The surface this nanobody covers on its target, a lipoprotein, is mostly helical and largely nonpolar, with phenylalanines prominent. Acidic and polar residues lie among them, and a glycine-containing loop completes the site. No binding was measured: every structure and every outcome below comes from a prediction model. Residues are numbered sequentially along each chain.

Target, lipoprotein: MINKTLLAALSVCVISLSGCSSQFEKGMKQGCMNNGGSRSFCSCFYDKMEAHYGEEKLTAIGMMQVKMPEDFEEVSFQSGQQCVHKL

Starting nanobody: QVQLVESGGGLVQAGGSLRLSCAASGNINRPRIMGWYRQTPGSQRELVATIAVFKDKDAGNTNYVDSVKGRFTISGDNAKNTVYLQMSSLKPEDTAVYYCNLQMFHSPQSFFGFYWGQGTQVTVSS

This is the structural model for those sequences.
């Protein structure tokens, strides 16, 4: 029989699935800021990346659930260029 | 890992010229954006100019803040990993600490790494 502790652990994983995109967005922005980006730059950058790939695909890329797209470095670079005024 | 060394700041009369240099060292063998930002006491740091630097391409796209267009020129020397800001027709309002910045792709988790120089003072007297 599955006890409440195991069910609670499974609930955290299920909540993590729905919160994985939200947690990924926060983590990406925090990593960007930890590397020296401003909050404004990092929000701008995330929005450009999300607009290009979509939230679900961007999250899957960042969580290594899909193969890295071959254009990822180029798209990242171009997205950063569009946000330099916010740095 | 990456270091930026600025030079060329100083005191100059209005209408004069200065050339700032920023030499980058370390592991920078990737596409990157280099540029200059400036800050006066009591204000937020503002963009001055950026240039896209590609490993295997000519000097890339530039951006300038409107207040310096036609007066400032950013350029690069990829062989020396150095960017320059040629400042002409200087005005007292150009007085600021000028910071070199380098942005480059690091990894899928972080996307960009950002590096700042310590800044160089430019003072334009009237």
């Amino acid at each position: 029989m599955i006890n409440k502790t195991l069910l609670a652990a499974l609930s955290v994983c299920v909540i993590s699935l729905s919160g994985c995109s939200s947690q990924f967005e926060k983590g990406m922005k925090q990593g960007c800021m930890n590397n020296g980006g401003s909050r404004s730059f990092c929000s701008c950058f995330y929005d450009k990346m999300e607009a290009h790939y979509g939230e679900e695909k961007l999250t899957a890329i960042g969580m290594m659930q899909v193969k890295m797209p071959e254009d990822f470095e180029e798209v990242s670079f171009q997205s950063g260029q569009q946000c330099v005024h916010k740095l | 890992q990456v270091q930026l060394v600025e030079s060329g700041g100083g005191l100059v009369q209005a209408g004069g010229s200065l050339r700032l240099s920023c030499a980058a060292s370390g592991n920078i063998n990737r596409p990157r954006i280099m540029g200059w930002y400036r800050q006066t006491p009591g204000s937020q740091r503002e963009l001055v100019a950026t240039i896209a630097v590609f490993k295997d391409k000519d000097a890339g796209n530039t951006n300038y803040v409107d207040s310096v267009k036609g007066r400032f020129t950013i350029s690069g020397d990829n062989a020396k990993n150095t960017v320059y800001l040629q400042m002409s027709s200087l005005k007292p309002e150009d007085t600021a600490v000028y910071y070199c910045n380098l942005q480059m792709f690091h990894s899928p988790q972080s996307f960009f790494g950002f590096y700042w120089g310590q800044g160089t003072q430019v003072t334009v007297s009237s």

In the starting model, the binder's third loop (CDR3) covers most of this surface. Its F105, F111, F112 and F114 reach target residues including M28, F45, F72, S76, F77 and L87, and S110 hydrogen-bonds to N35. From CDR1, R30 forms a salt bridge with E73, while I33 packs against F77, Q81 and V84. Framework residues Y37, L47 and W116 touch the target near V84, H85 and L87. Each candidate below is compared with the incumbent, the best design so far.

## Candidate 1: P31→H + F105→L + S110→Y

In the binder, P31 (CDR1) rests on target F77, F105 (CDR3) packs against F72, E73 and S76, and S110 (CDR3) hydrogen-bonds to N35.

Against the starting design, P31→H + F105→L + S110→Y likely wins on binding, by a large margin. All three changes are carried forward. H31 now hydrogen-bonds to E73 and also touches F77, L105 meets S76 and F77, and Y110 covers M68, F72 and E73. R30 loses its salt bridge with E73. The larger aromatic side chain at 110 probably helps by covering more surface than serine could, though the three changes came together.

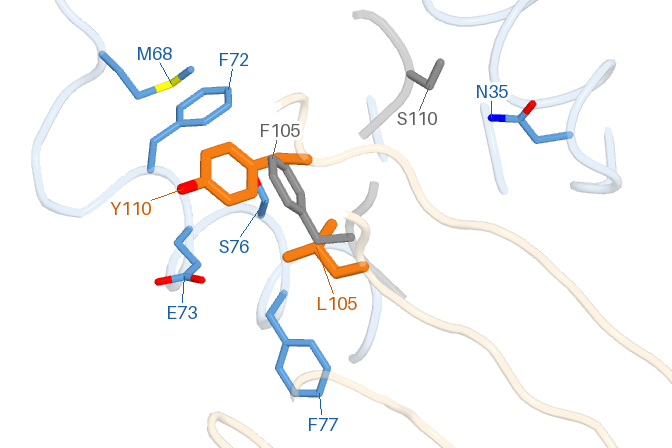
F105→L and S110→Y beside target residues N35, M68, F72, E73, S76 and F77, with the old side chains in gray, the new ones in orange and the target in blue. In every panel, a dashed line is a polar contact in that particular model; the discussion ignores those that don't recur across predictions.

## Candidate 2: I33→L + Q103→R

I33 (CDR1) packs against target F77, Q81 and V84. Q103 (CDR3) now lies against L87.

Following I33→L + Q103→R, the target is predicted to be bound far worse than by the incumbent, which stays in place. The model finds no reliable position for either new side chain. Arginine's charge may sit poorly beside nonpolar L87, but the pairing leaves the cause open.

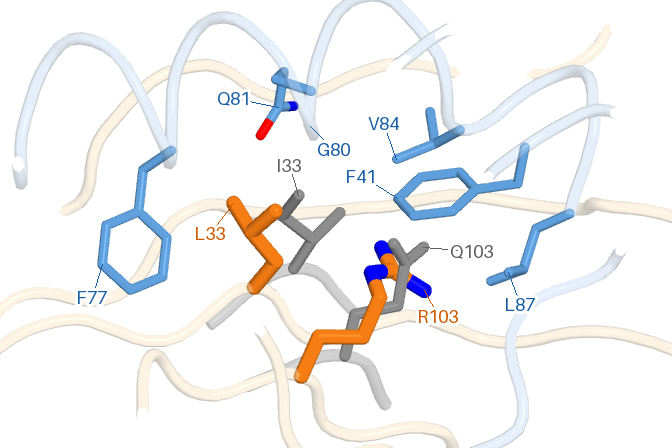
I33→L and Q103→R near target residues F41, F77, G80, Q81, V84 and L87.

## Candidate 3: T50→W + Q103→F

T50 (CDR2) touches target V84, and Q103 again starts from its contact with L87.

The T50→W + Q103→F variant is thought to leave this binder less able to bind the target, so the incumbent is kept. W50 reaches Q81 as well as V84, and F103 moves onto F41 and G80. Elsewhere, S107 gains a hydrogen bond to E73, but N63 loses V84 and F112 loses F77. Contacts at the changed positions grow, so they do not explain the loss; the added bulk may disturb the fit nearby.

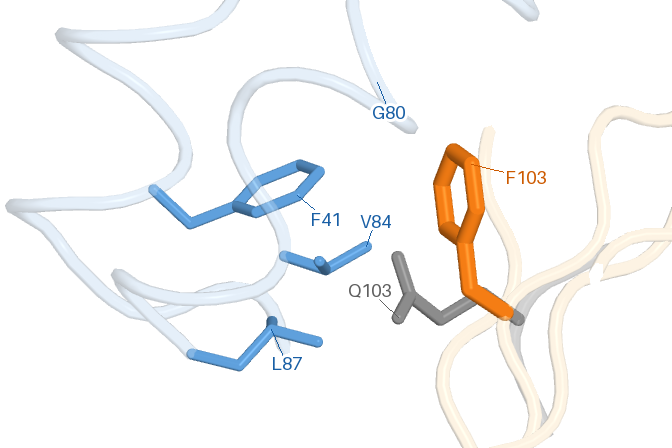
Q103→F near target residues F41, G80, V84 and L87.

## Candidate 4: F54→D + Y110→G

F54 (CDR2) packs against target E73, E74 and F77. Y110 (CDR3) covers M68, F72 and E73.

Predicted result for F54→D + Y110→G versus the incumbent: far worse. The incumbent stands. D54 holds no lasting contact with the target, and G110 only grazes M28, F45 and F72. Glycine has no side chain to replace tyrosine's broad aromatic surface, a plausible source of the loss, although this pair cannot prove it.

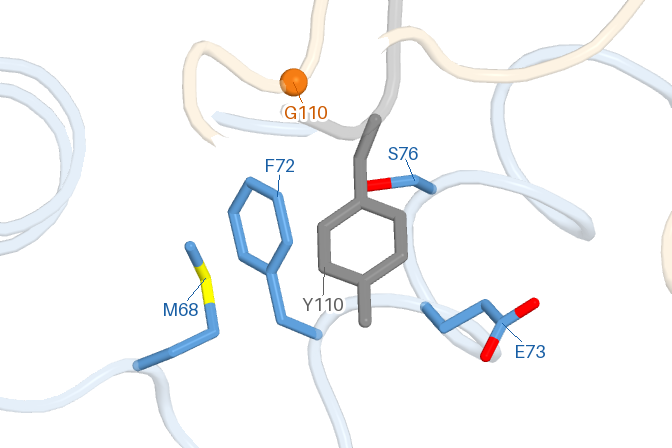
Y110→G near target residues M68, F72, E73 and S76.

## Candidate 5: Y110→W + G113→P

Y110 has the same contacts with M68, F72 and E73. G113, also in CDR3, just brushes target N35.

Predicted affinity for Y110→W + G113→P: a large decline from the incumbent, which is retained. Neither new residue is placed with confidence. Tryptophan is bulkier than tyrosine and proline stiffens the backbone; either could upset the loop, and the two are not separated here.

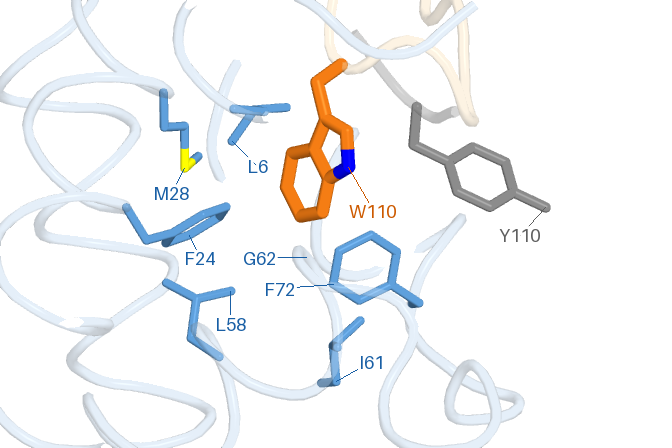
Y110→W, with the variant laid onto the earlier design's pose, near target residues L6, F24, M28, L58, I61, G62 and F72.

## Candidate 6: T50→N + A52→V + F112→M

T50 touches target V84 and A52 (CDR2) touches F77. F112 (CDR3) packs against F45, F77 and G80, while its backbone hydrogen-bonds to N35.

Against the incumbent, T50→N + A52→V + F112→M likely loses on binding, and heavily. Nothing is carried forward. With all three new side chains unsettled in the model, the contacts cannot explain the result or show which change matters.

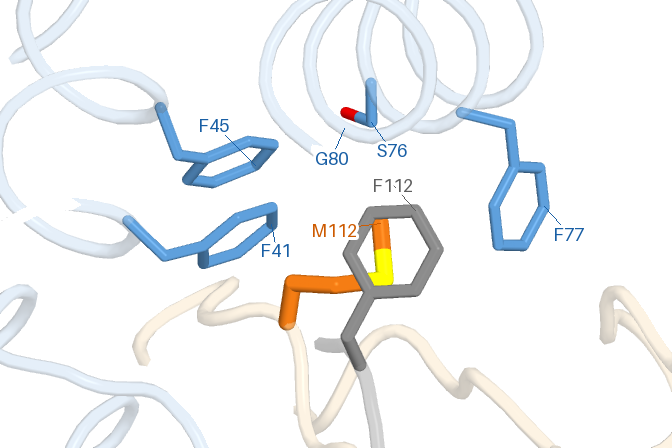
F112→M near target residues F41, F45, S76, F77 and G80.

## Candidate 7: V53→R + F114→Y

V53 (CDR2) only skims target F77. F114 (CDR3) is well surrounded, packing against C32, N35, G36, G37, F41 and L87.

Following V53→R + F114→Y, the target is predicted to be bound far worse than by the incumbent, which remains. The binder shifts on the surface. R53 finds no stable partner, and Y114 keeps L87, gains V84 and gives up the rest. Y37 also loses its hydrogen bond to the backbone of V84. Tyrosine's extra hydroxyl may be unwelcome at this largely nonpolar spot.

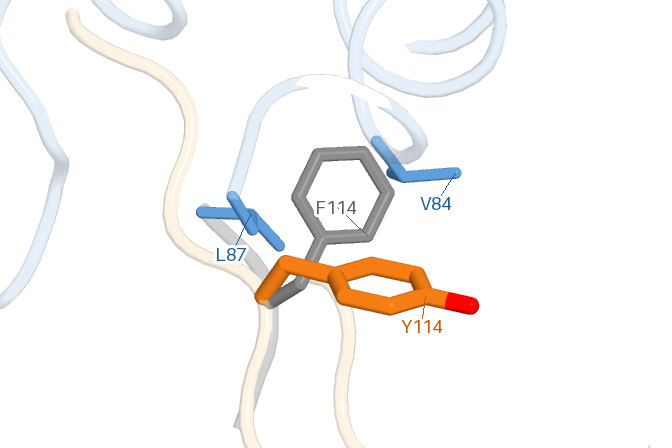
F114→Y near target residues V84 and L87, with the old binder laid onto the new pose.

## Candidate 8: I33→L + Y110→F

I33 packs against F77, Q81 and V84 on the target, and Y110 against M68, F72 and E73.

The I33→L + Y110→F variant is thought to leave this binder far less able to bind the target. The incumbent holds. Neither replacement settles into a dependable position. F110 differs from tyrosine only by the missing hydroxyl, which may matter beside E73, but L33 is an equally possible cause.

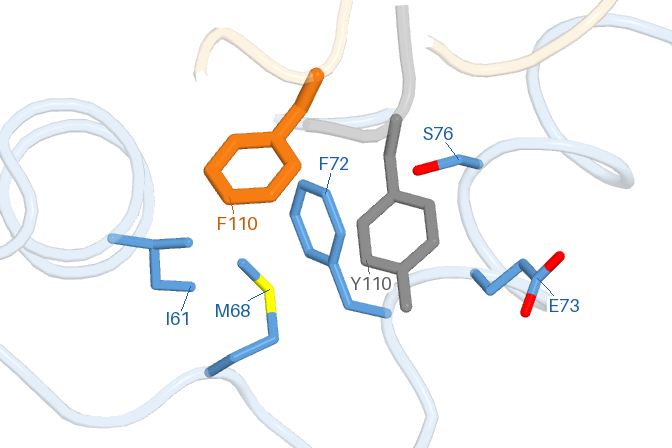
Y110→F near target residues I61, M68, F72, E73 and S76.

## Candidate 9: I33→Y + L105→Y

I33 has the same three target neighbors, F77, Q81 and V84. L105 (CDR3) packs against S76 and F77.

Predicted result for I33→Y + L105→Y versus the incumbent: far worse, so the incumbent is unchanged. The model is unsure where either tyrosine goes. Both are larger and more polar than the residues they replace, which may make them hard to fit.

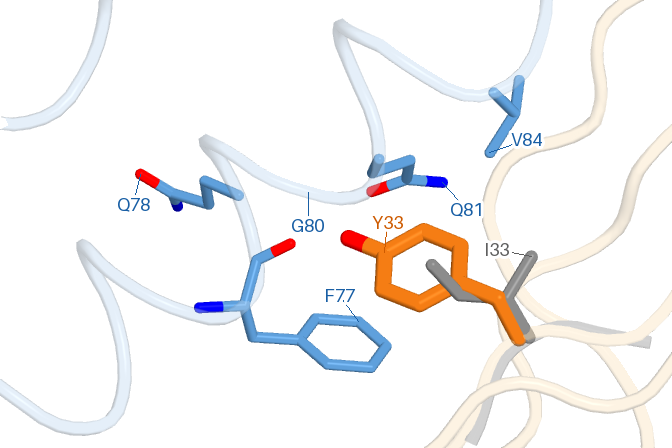
I33→Y, with the variant laid onto the earlier design's pose, near target residues F77, Q78, G80, Q81 and V84.

## Candidate 10: K55→H + F114→Y

K55 (CDR2) makes slight contact with target E73. F114 again starts among C32, N35, G36, G37, F41 and L87.

Predicted affinity for K55→H + F114→Y: a large decline from the incumbent, which is kept. Neither side chain is positioned reliably. F114→Y has now accompanied two large predicted losses with different partners, which fits the idea that a hydroxyl is poorly tolerated here.

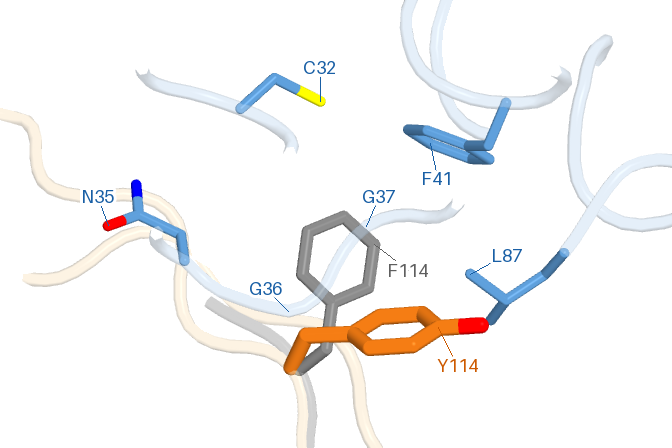
F114→Y, with the variant laid onto the earlier design's pose, near target residues C32, N35, G36, G37, F41 and L87.

## Candidate 11: A52→H + F54→H + F112→Q

A52 touches target F77, and F54 packs against E73, E74 and F77. F112 packs against F45, F77 and G80, with its backbone hydrogen bond to N35.

Against the incumbent, A52→H + F54→H + F112→Q likely loses on binding by a wide margin, and none of it is adopted. All three positions become uncertain. Together the changes put polar side chains where nonpolar ones met F77, a likely mismatch, though no single change can be blamed.

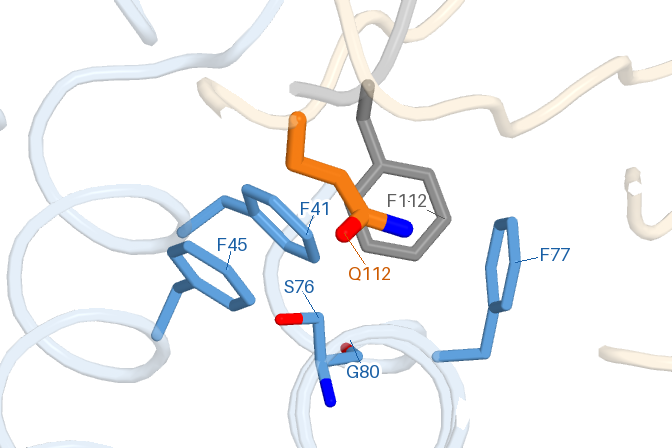
F112→Q near target residues F41, F45, S76, F77 and G80.

## Candidate 12: Q103→M + F112→P

Q103 packs against target L87. F112 touches F45, F77 and G80, and its backbone hydrogen-bonds to N35.

Following Q103→M + F112→P, the target is predicted to be bound better than by the incumbent. Both changes are carried forward. M103 reaches F41 and G80, while P112 keeps the backbone hydrogen bond and packs against F41 and F45. F111 gains M28, G31 and C32, though T50 and N63 lose V84. Replacing polar glutamine with nonpolar methionine probably suits F41 better; proline's share is unknown.

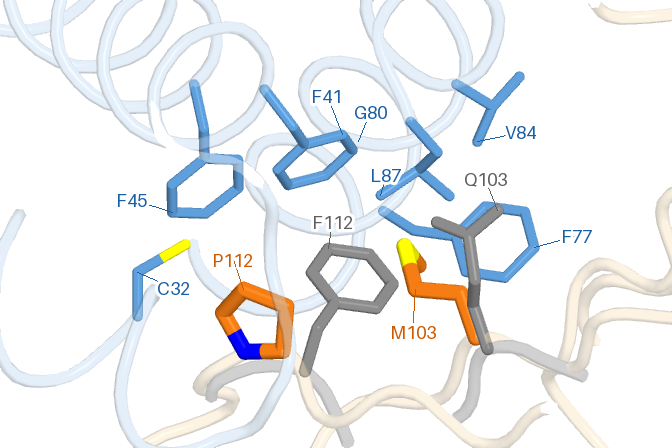
F112→P and Q103→M near target residues C32, F41, F45, F77, G80, V84 and L87.

## Candidate 13: H31→T + F54→D + F111→M

H31 hydrogen-bonds to target E73, F54 packs against E73, E74 and F77, and F111 (CDR3) against M28, G31 and C32.

The H31→T + F54→D + F111→M variant is thought to leave this binder about as able to bind the target. Without a gain, the incumbent stays. T31 trades E73 for F77, D54 has no stable contact, and M111 keeps M28 and C32. The lost contacts seem to cost little, or to be offset within the set.

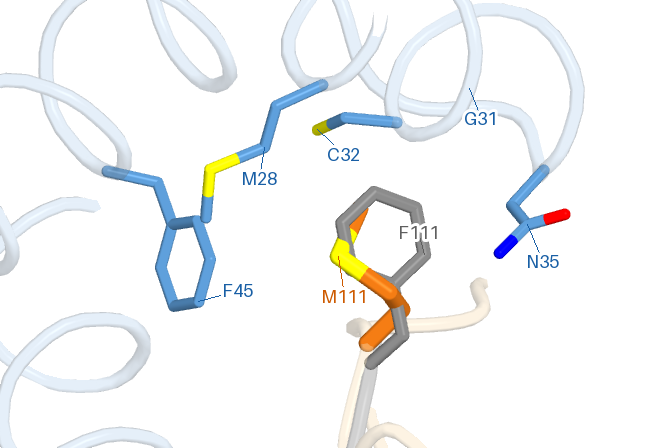
F111→M near target residues M28, G31, C32, N35 and F45.

## Candidate 14: F111→L + F114→I

F111 packs against target M28, G31 and C32. F114 packs against C32, G36, G37, F41 and L87, and shares a backbone-to-backbone hydrogen bond with N35.

Predicted result for F111→L + F114→I versus the incumbent: better. Both changes are carried forward. L111 keeps M28 and G31; I114 keeps the backbone hydrogen bond and every packing partner except C32. I33 loses V84 and M103 loses F41. Contacts fall in number, so they do not explain the gain; the smaller nonpolar side chains may simply fit better.

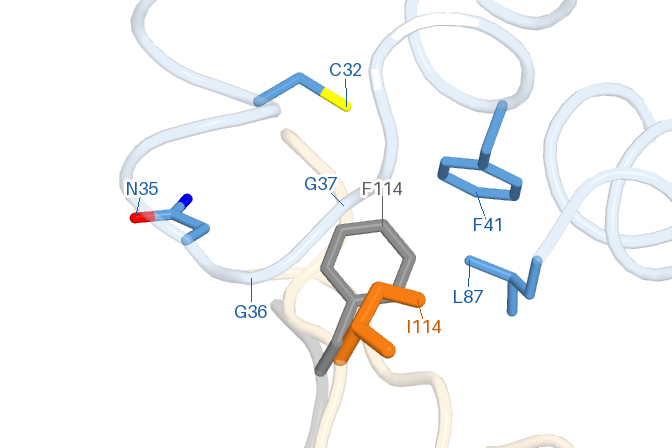
F114→I near target residues C32, N35, G36, G37, F41 and L87.

## Candidate 15: F54→D + Q109→N

F54 packs against target E73, E74 and F77. Q109 (CDR3) lightly touches F72.

Predicted affinity for F54→D + Q109→N: no clear departure from the incumbent, which is kept. D54 again finds no lasting contact, and N109 touches F72 as lightly as before. H31 loses its hydrogen bond to E73 and A52 loses F77, while M103 gains F77. F54's contacts may therefore contribute little.

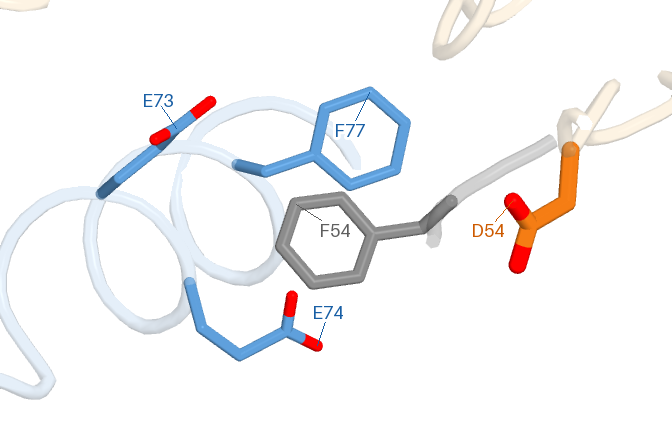
F54→D near target residues E73, E74 and F77.

## Candidate 16: A52→V + H106→Q

A52 packs against target F77, and H106 (CDR3) skims N35.

Against the incumbent, A52→V + H106→Q likely ties on binding, so nothing changes. V52 stays on F77 and Q106 still skims N35. R30 regains a salt bridge with E73 as H31 gives up its hydrogen bond there, and F54 loses E73 and E74. Valine is still small and nonpolar, which may be why F77 accepts it.

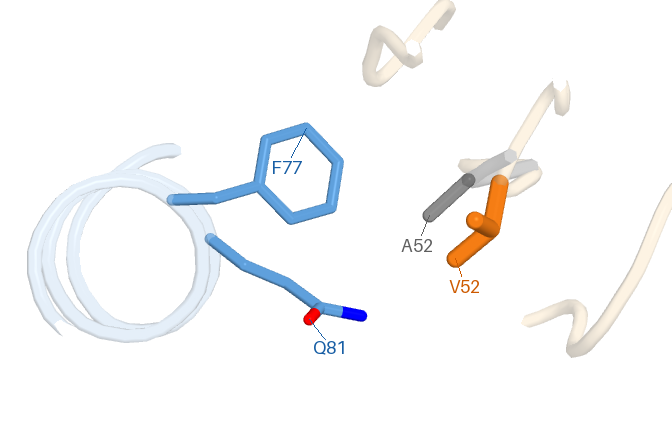
A52→V near target residues F77 and Q81.

## Candidate 17: P112→E + I114→V

P112 packs against target F41 and F45, with its backbone hydrogen-bonded to N35. I114 packs against G36, G37, F41 and L87 and has its own backbone hydrogen bond with N35.

Following P112→E + I114→V, the target is predicted to be bound far worse than by the incumbent, which remains. The pose shifts. E112 is left grazing N35, while V114 keeps its hydrogen bond but packs only against G36 and L87. A negative charge is probably a poor match for F41 and F45, though the smaller valine may contribute.

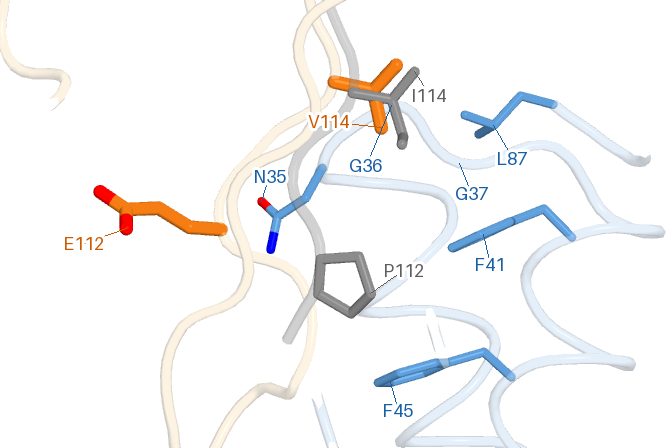
I114→V and P112→E near target residues N35, G36, G37, F41, F45 and L87.

## Candidate 18: T50→S + Y110→V

T50 now barely meets target V84. Y110 packs against M68, F72 and E73.

The T50→S + Y110→V variant is thought to leave this binder far less able to bind the target, and the incumbent stands. S50 touches V84 as faintly as threonine did. V110 keeps F72 and gains M28, but loses M68 and E73. Since little changes at 50, losing tyrosine's larger aromatic side chain is the likelier cause.

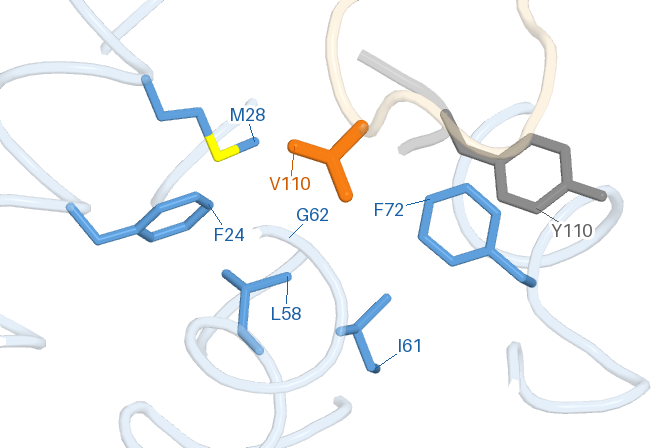
Y110→V near target residues F24, M28, L58, I61, G62 and F72, with the old binder laid onto the new pose.

## Candidate 19: L105→P + Y110→V

L105 packs against target E73, S76 and F77, and Y110 against M68, F72 and E73.

Predicted result for L105→P + Y110→V versus the incumbent: far worse. Neither change is adopted. P105 keeps S76 and F77 but loses E73. V110 touches F24, M28, G62 and F72, without M68 or E73. H31 also loses its hydrogen bond to E73. Valine's missing aromatic ring is again a plausible cause, with proline's effect unresolved.

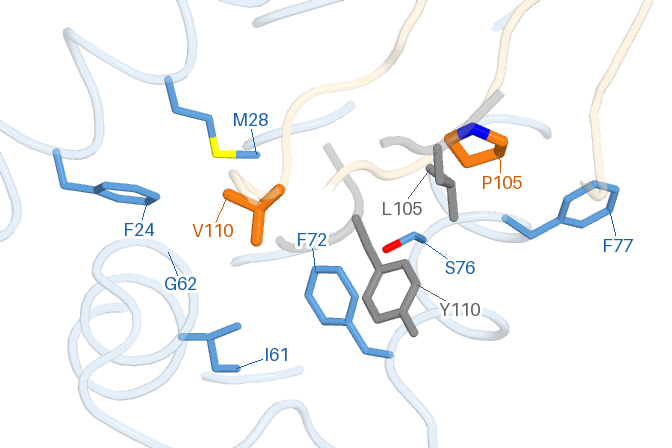
Y110→V and L105→P near target residues F24, M28, I61, G62, F72, S76 and F77, with the old binder laid onto the new pose.

## The overall best

The best design is the one formed at candidate 14, predicted to bind far better than the start. It carries P31→H, Q103→M, F105→L, S110→Y, F111→L, F112→P and F114→I.

Final nanobody: QVQLVESGGGLVQAGGSLRLSCAASGNINRHRIMGWYRQTPGSQRELVATIAVFKDKDAGNTNYVDSVKGRFTISGDNAKNTVYLQMSSLKPEDTAVYYCNLMMLHSPQYLPGIYWGQGTQVTVSS

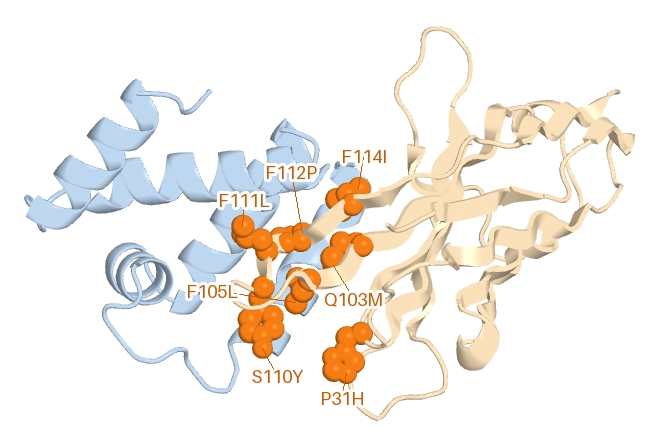
The whole final complex, with the target in pale blue, the binder in pale orange and the side chains that differ from the start as orange spheres.

## What this target wants from a binder

The predictions favor a CDR3 that is mostly nonpolar, with one well-placed tyrosine. At binder position 110, tyrosine covers M68, F72 and E73; glycine, tryptophan, phenylalanine and valine all appear in candidates predicted far worse, though always with a partner change.

At 114, a nonpolar side chain that packs near G36, G37, F41 and L87 is favored. Isoleucine came with a gain, while tyrosine came with two large losses. Valine's one loss is clouded by P112→E. At 112, proline beside F41 and F45 is the best seen; methionine, glutamine and glutamate all arrived in losing sets. Leucine at 111 and methionine at 103 also belong to the best design, while arginine and phenylalanine at 103 came with losses.

In CDR1, I33 against F77 and Q81 is best left alone, since leucine and tyrosine appeared only in large losses. At 105, leucine beside S76 and F77 looks safer than tyrosine or proline, with the same doubt about partners. Position 52 accepts alanine and, in one tie, valine.

Other positions look more forgiving. F54→D took part in two ties despite losing its contacts, and H31→T in one. Framework residues Y37, L47 and W116 hold V84, H85 and L87 but were never varied, so their importance is untested.

Above all, the predictions advise against placing charge or extra polarity against the phenylalanine-rich surface, and against trimming Y110. A longer list of contacts is not by itself a sign of a better design.